Fitting a nanobody to a head-tail adaptor protein

A surface built largely from beta strands asks a binder to satisfy polar groups and cover greasy ones at the same time. This site on a head-tail adaptor protein posed that problem, mixing threonines and an arginine with leucines, methionines and aromatic rings.

Target sequence: MRTGLLRDTIAIYRTEIIQDDFGGTTNHHRLLTTTRANVGYKTGAREVVCDELVYTYQVTFEVWQYVKIQEHTDYIMYKDKKYRVLSVIPVPAQQKKVIETELINE

Starting nanobody: QVQLVESGGGLVQPGGRLRLSCAASGFTFRLAYMQWYRQSPGTERELVAAIGAGDGHTDYGDSVKGRFTISRDNAKTTVYLEMNSLKPEDTATYYCSAVYATDEYWGRGTQVTVSS

In silico complex, binder last:
């Protein structure tokens, strides 16, 4: 297939706050969709702390434009790692959007 | 447990048509990326068509574009492959595949044979 530009698979989840019948709250992580994506890695910002080099990893996910994702409530799972959505940039000429993310350290 | 069950295969004359169905269970179907693959003996498995979750962005292999149509019915948890203008080269076992939460699942396949 000649559409291999979106070769990887990602899952998009939303965090929702659910109140129970007794006034308590819990975070609920709901799968929104599973979709194909092109994965790109950006050079992390170099930071020196006490003579120690620290890298941050930022990852971009390119998806078809119809894929819905929100910056504050949604995260991406890819190869068993969680990524926080930093920005969603439409690319209408290509019918795609680019999702800038950073790895969520656990 | 996840199950994918293909049906609708059979013997058909060149130029004929068939519709394959894949009934799915064990996952939230509307959130899954659904695919049809095919394989003839002695060849690599080849992607025939794919349909995305939600609005269903579709993709097709070059050899089937314009002849085959993938669709899904989320209420019936079923994906379809409408095959028109069938050629002997389309003879293969057709497999349904689902990707859900980054896991990949496969059906057992249904045979399609196109011959005079």
């Amino acid at each position: 297939m000649r559409t291999g530009l979106l070769r990887d698979t990602i899952a998009i989840y939303r965090t929702e706050i659910i109140q129970d019948d007794f006034g308590g709250t819990t975070n609920h992580h709901r799968l929104l969709t599973t979709t194909r994506a092109n994965v790109g890695y950006k050079t992390g910002a170099r930071e020196v702390v006490c003579d120690e080099l620290v890298y941050t990893y930022q990852v971009t996910f390119e998806v078809w434009q119809y894929v819905k994702i929100q910056e504050h409530t949604d995260y991406i799972m890819y190869k068993d790692k969680k990524y926080r959505v930093l920005s969603v940039i439409p690319v209408p000429a290509q019918q795609k959007k680019v999702i800038e993310t950073e790895l969520i350290n656990e | 447990q996840v199950q994918l069950v293909e049906s609708g295969g059979g013997l058909v004359q060149p130029g004929g048509r068939l519709r394959l169905s894949c009934a799915a269970s064990g996952f939230t179907f509307r959130l899954a990326y659904m695919q049809w693959y095919r394989q003839s003996p002695g060849t690599e498995r080849e992607l025939v068509a794919a349909i995305g979750a939600g609005d269903g962005h579709t993709d097709y292999g070059d050899s089937v574009k314009g002849r085959f149509t993938i669709s899904r019915d989320n209420a019936k948890t079923t994906v379809y492959l409408e095959m028109n203008s069938l050629k002997p080269e389309d003879t293969a076992t057709y497999y349904c595949s689902a990707v859900y939460a980054t896991d990949e699942y496969w059906g057992r396949g249904t045979q399609v044979t196109v011959s005079s």

Every structure and binding outcome here was computed from a model's assessment of the interface, and none was measured. Numbering runs sequentially along each chain, and residues belong to the binder unless marked as the target's.

At the start, the backbones of L31 in CDR1 and A101 in CDR3 hydrogen-bonded to target T34. Y33 and Q35 met target R36, while H57 in CDR2 lay against target W64 and Y66. A script chose mutations for each trial and applied them to the template, the best design so far.

1. With L31→H and D59→S in the sequence, predicted affinity was lower. Binder L31 had rested against the target's own L31, and D59 in CDR2 against target T3. The variant could not be placed reliably. Histidine may have been too polar for a leucine partner, but either mutation could have been responsible.

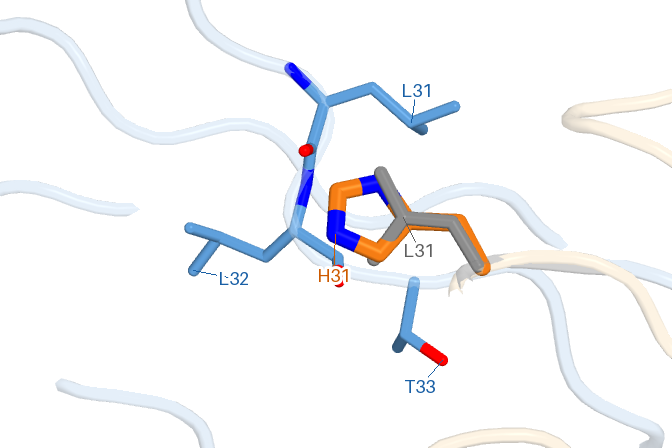
L31→H laid onto the template's pose near target L31, L32 and T33, with the old side chain gray, the new one orange and target residues blue. Dashes in these pictures mark polar contacts in a single prediction; a bond that most other predictions lack is treated as absent in the text.

2. H57→G, V99→A and T102→I likely left modelled complex formation about the same. Glycine gave up the ring's packing with target W64 and Y66. In CDR3, A99 only grazed target T9 and T34, and I102 brushed target M77 and D80. The contacts did not explain why thinner packing cost so little. The template stayed.

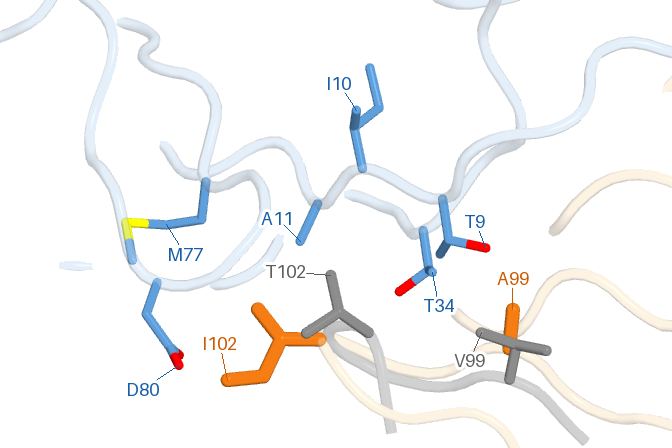
T102→I and V99→A beside target T9, T34, M77 and D80.

3. With H57→T and D59→L in place, the binder was predicted to bind far worse. These CDR2 positions had touched target W64, Y66 and T3, and no dependable pose emerged for their replacements. Since the previous trial had tolerated losing the histidine, that loss alone seemed an incomplete explanation.

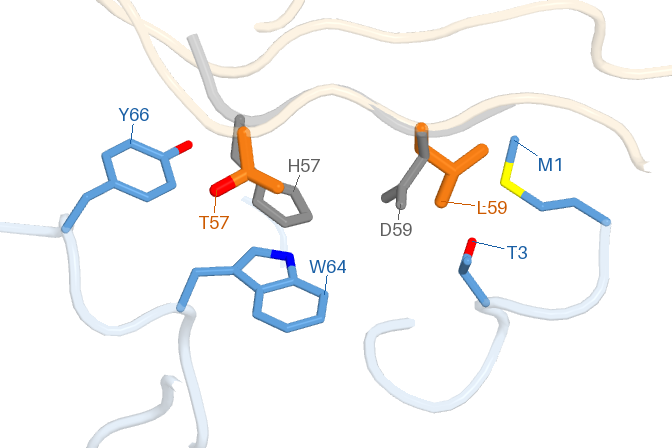
D59→L and H57→T laid onto the template's pose near target M1, T3, W64 and Y66.

4. Once Y33→W and H57→W were introduced, expected affinity fell. Y33 had leaned on target R36, and H57 on target W64 and Y66. The larger indole rings may have crowded this patch, though the new pose was too uncertain to tell.

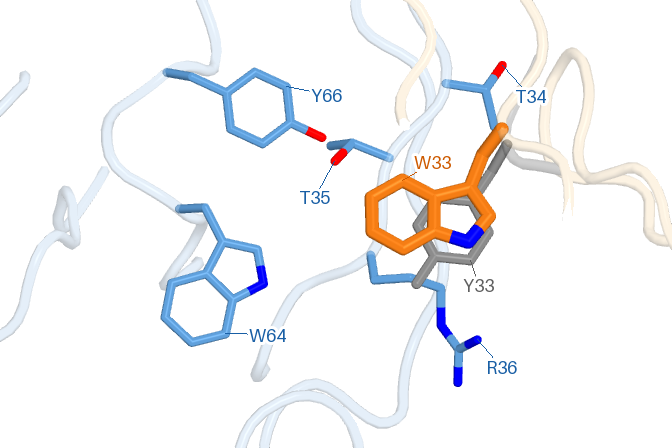
Y33→W with target T34, T35, R36, W64 and Y66.

5. L31→S and Y100→H strongly disfavored complex formation in the prediction. Both original side chains, from CDR1 and CDR3, had covered target L31. More polar replacements plausibly stripped away that hydrophobic cover, and the model found no convincing arrangement.

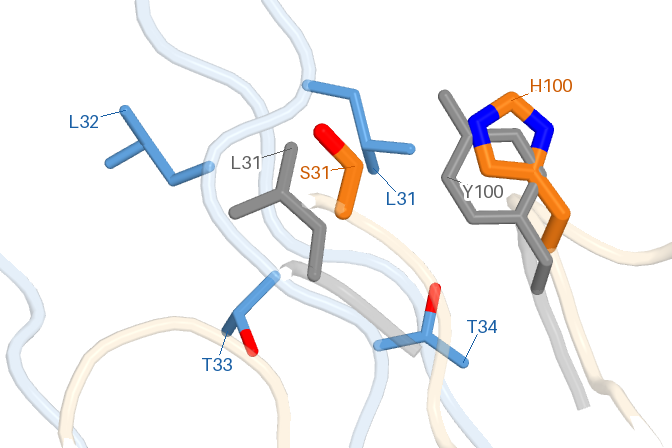
L31→S and Y100→H near target L31 through T34.

6. Carrying V99→A and E104→D, the binder was predicted to bind better. A99 kept its packing with target T9 but eased off target T34. In the same loop, D104 lightly touched target T9 where glutamate had found no steady partner, and Y33 gained contact with target T35. Shorter side chains may have let CDR3 settle more comfortably. Both mutations entered the template.

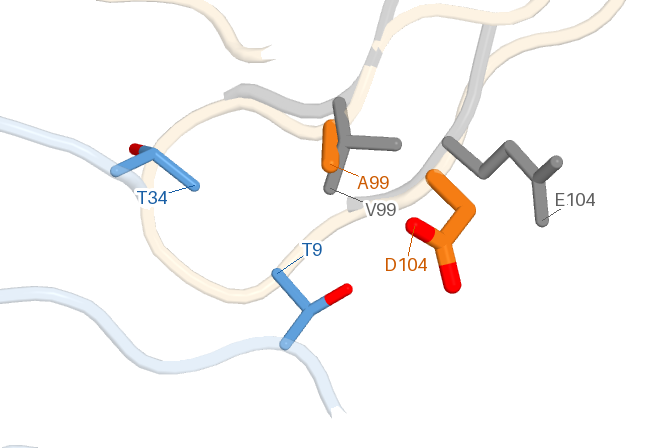
V99→A and E104→D beside target T9 and T34.

7. With Y33→F and G56→L added, computed affinity was lower. Y33 had spanned target T34, T35 and R36, whereas phenylalanine, which lacks the hydroxyl, held only the arginine. Position 56 in CDR2 made no lasting contact before or after, so the narrower footprint at 33 was a possible cause.

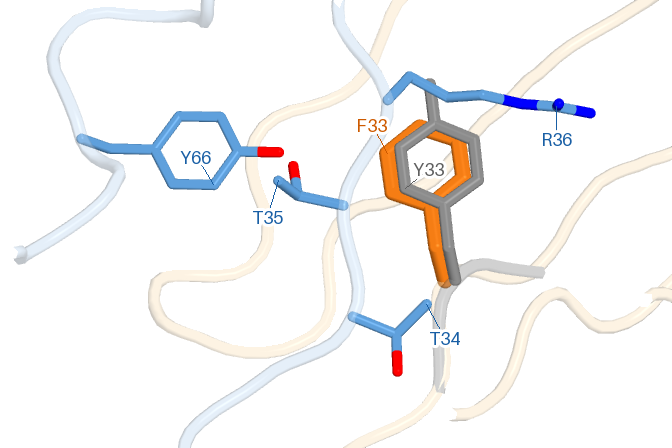
Y33→F near target T34, T35, R36 and Y66.

8. Y33→F, G56→L and T102→I together disfavored modelled complex formation. F33 reached target T35 and R36 but lost target T34, and L56 remained unengaged. I102 skimmed target M77 and D80 just as threonine had, so the greasier side chain bought no evident packing.

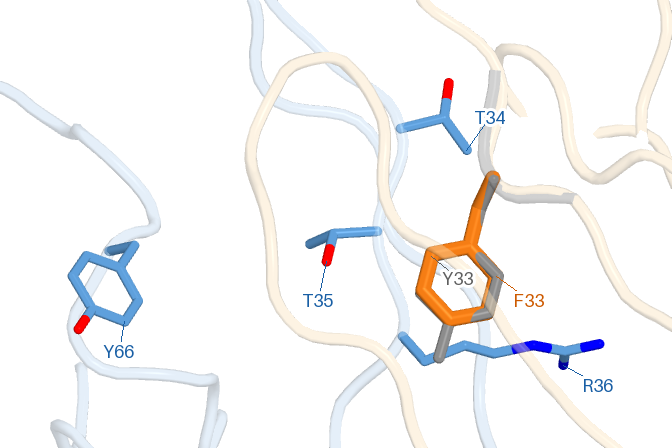
Y33→F alongside target T34, T35, R36 and Y66.

9. With Y33→F, G56→L and D59→A in place, predicted binding was far worse, and no trustworthy pose remained. In this template, D59 had sat against target L5. Only D59→A separated the variant from trial 7, suggesting that trimming the aspartate was costly in this background.

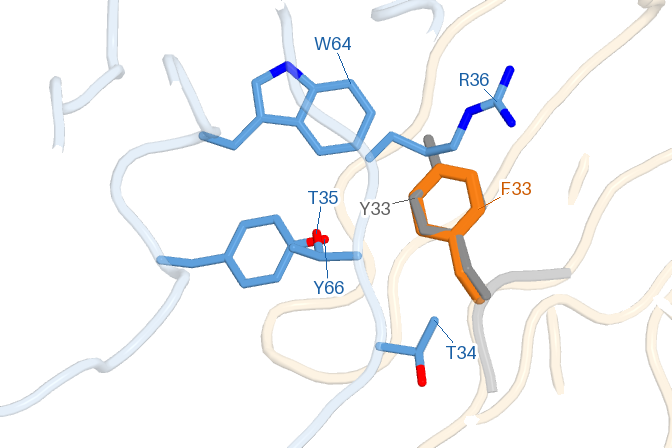
Y33→F amid target T34, T35, R36, W64 and Y66.

10. Once H57→G and D59→A were in the sequence, expected affinity dropped. A59 still met target L5, but G57 kept only a faint touch on target Y66 and none on target W64. A99 also lost its packing with target T9. Here the space opened in CDR2 apparently brought nothing in return.

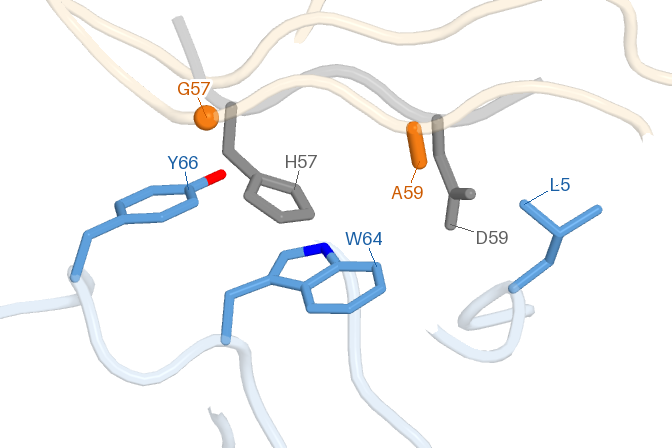
H57→G and D59→A near target L5, W64 and Y66.

11. Y33→F, H57→G and D59→A favored complex formation in the model. F33 lay against target T35, R36 and now W64, while A59 moved from target L5 to that same tryptophan. Q35 lost its hydrogen bond to target R36, but D104 gained a salt bridge there and a hydrogen bond to target T9. The A53 backbone also bonded to target Y66. Y33→F was the only difference from trial 10, yet it had accompanied losses earlier, so the less polar ring probably needed the trimmed CDR2 to pay off. All three mutations joined the template.

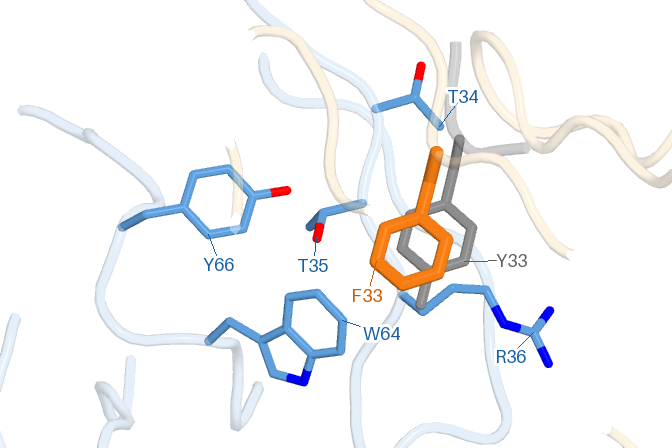
Y33→F beside target T34, T35, R36, W64 and Y66.

12. Given R30→S, G52→E and G56→L, the binder was expected to bind better. Where G52 in CDR2 had hardly reached the target, E52 lay along target M1 and W64 and hydrogen-bonded to target T35. F33 traded target W64 for target M1 and L6, and binder L31 gained a backbone hydrogen bond to target T34. A53 and A59 let go of target Y66 and W64, respectively. With S30 unengaged and L56 only brushing target W64, glutamate's reach and polar tip offered the likeliest explanation, though no variant isolated it. All three were carried forward.

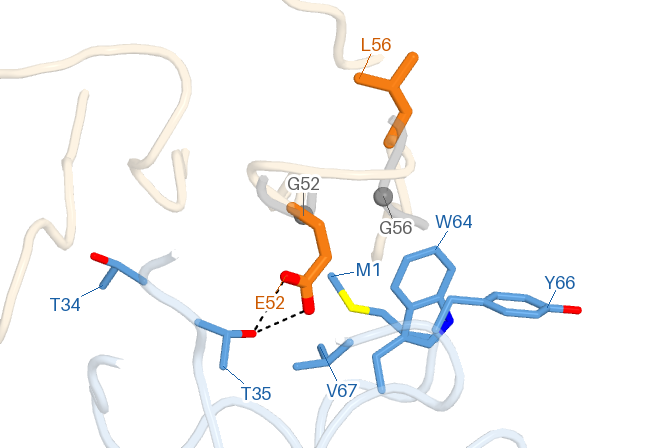
G52→E and G56→L near target M1, T35, W64 and Y66.

13. With D55→T, G57→N and D104→G introduced, predicted affinity was much lower, and the pose became unreliable. D55 in CDR2 had rested on target W64, with G57 close by. Glycine at 104 could not supply the salt bridge to target R36 or a side-chain bond to target T9, which plausibly contributed.

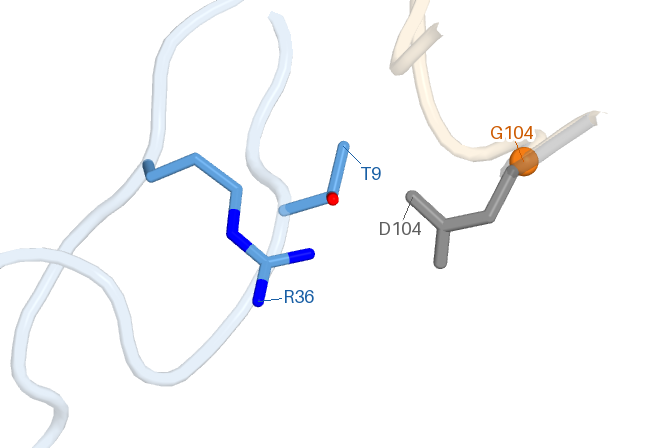
D104→G laid onto the template's pose beside target T9 and R36.

14. D55→G, G57→Y and A59→D heavily disfavored computed complex formation. G55 lost target W64, while Y57 settled against target W64 and Y66, and D59 against target G4, L5 and W64. The binder shifted, taking F33 off target M1 and L6 and framework L47 off target T3. Refilling CDR2 seemed to displace more useful contacts than it created.

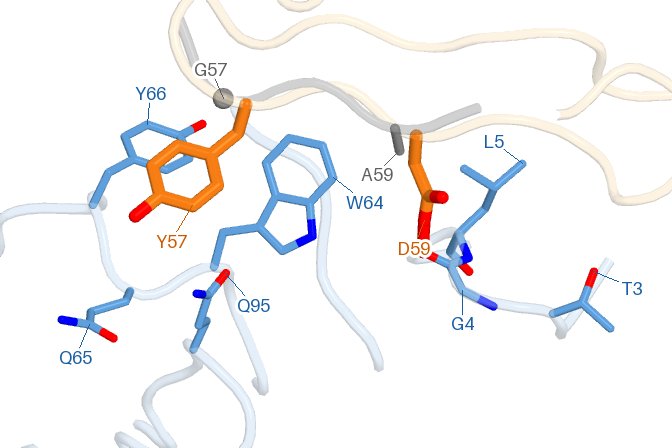
A59→D and G57→Y near target G4, L5, W64 and Y66.

15. With F33→Y, G57→F and D104→E in place, modelled binding was far worse. F57 gained packing with target W64 and Y66, but Y33 retained only target R36, and both E52 and the T58 backbone lost target M1. Q35 bonded to target R36 again, while E104 held neither that arginine nor target T9. Charge alone was apparently insufficient at 104, although the other mutations clouded the comparison.

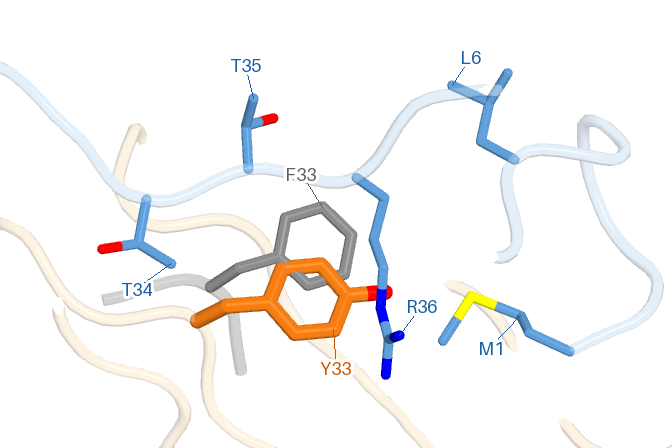
F33→Y with target M1, L6, T34, T35 and R36.

16. Once L31→I, T58→E and A99→D were added, expected affinity fell sharply, leaving no credible pose. Binder L31 and T58 had made backbone hydrogen bonds with target T34 and M1, and A99 had nestled against target T9. Altered branching at 31 or a charge in alanine's small space could have disturbed that fit.

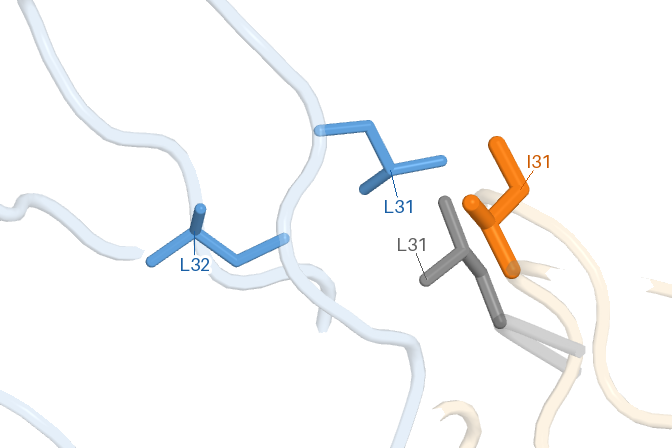
L31→I next to target L31 and L32.

17. D55→W, Y100→I and T102→N were predicted to disfavor complex formation strongly. The original residues had contacted target W64, L31 and M77, respectively, so separate parts of the interface changed shape at once. Without a reliable structure, the damage could not be localized.

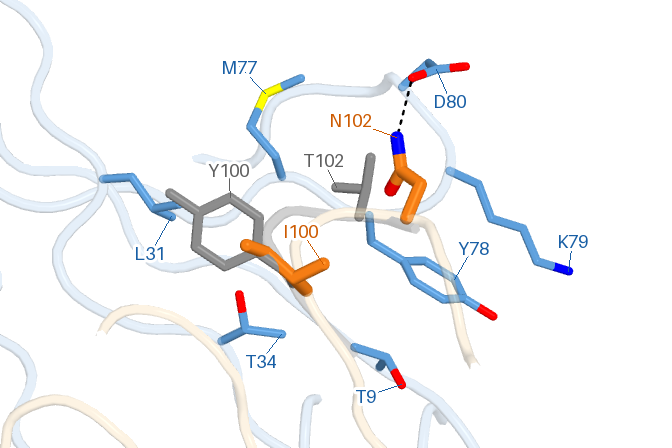
T102→N and Y100→I near target T9, L31, T34, M77 and D80.

18. Bearing T102→I and D103→N, the binder was expected to bind about the same. I102 kept target M77 and added target D80, while N103 lost a glancing contact with target T9. A hydrocarbon beside a charged aspartate may have offered little benefit. The template was retained.

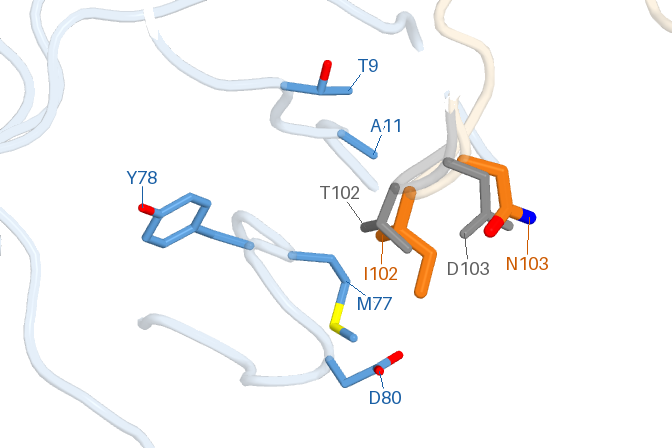
T102→I and D103→N beside target T9, M77 and D80.

19. With L31→V and D104→W in the sequence, computed affinity was far lower, and the binder's placement was uncertain. Valine shortened the side chain facing target L31, and tryptophan replaced the carboxylate serving target T9 and R36 with a bulky neutral ring. Either could have unseated the binder.

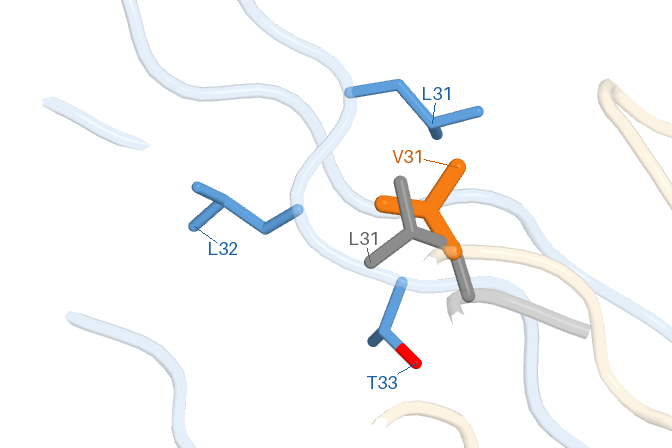
L31→V near target L31, L32 and T33.

The best design was the template from trial 12, which had a confidently modelled interface and was predicted to bind far better than the start. It carried R30→S, Y33→F, G52→E, G56→L, H57→G, D59→A, V99→A and E104→D.

Final sequence: QVQLVESGGGLVQPGGRLRLSCAASGFTFSLAFMQWYRQSPGTERELVAAIEAGDLGTAYGDSVKGRFTISRDNAKTTVYLEMNSLKPEDTATYYCSAAYATDDYWGRGTQVTVSS

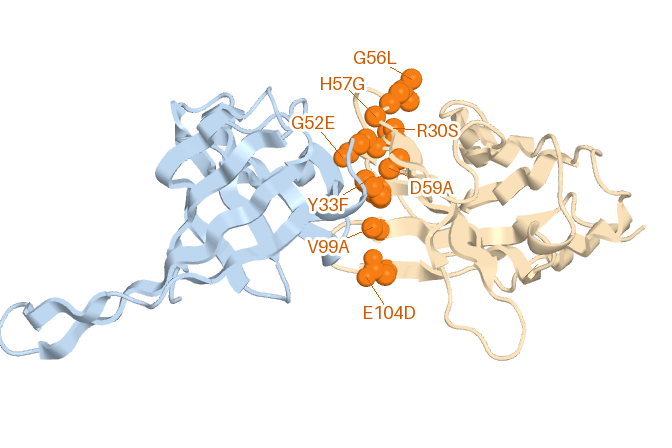
The whole final complex, with the target pale blue, the binder pale orange and side chains that differ from the start as orange spheres.

Because mutations came in groups, most preferences at single positions remained inferences. The predictions favored leucine at 31 and tyrosine at 100 covering target L31, with the backbones of binder L31 and A101 bonded to target T34. They favored a short acid, D104, at target T9 and R36, and a small A99 nearby. T102 met target M77 and appeared to tolerate isoleucine.

Across the site, they favored phenylalanine at 33 against target M1, L6, T35 and R36, provided positions 57 and 59 were small. A long polar E52 reached target M1, T35 and W64, supported by D55 on that tryptophan and the T58 backbone on that methionine. The predictions argued against replacing binder L31, Y100 or D104, and against restoring bulk at 57 and 59, even when it added attractive local contacts.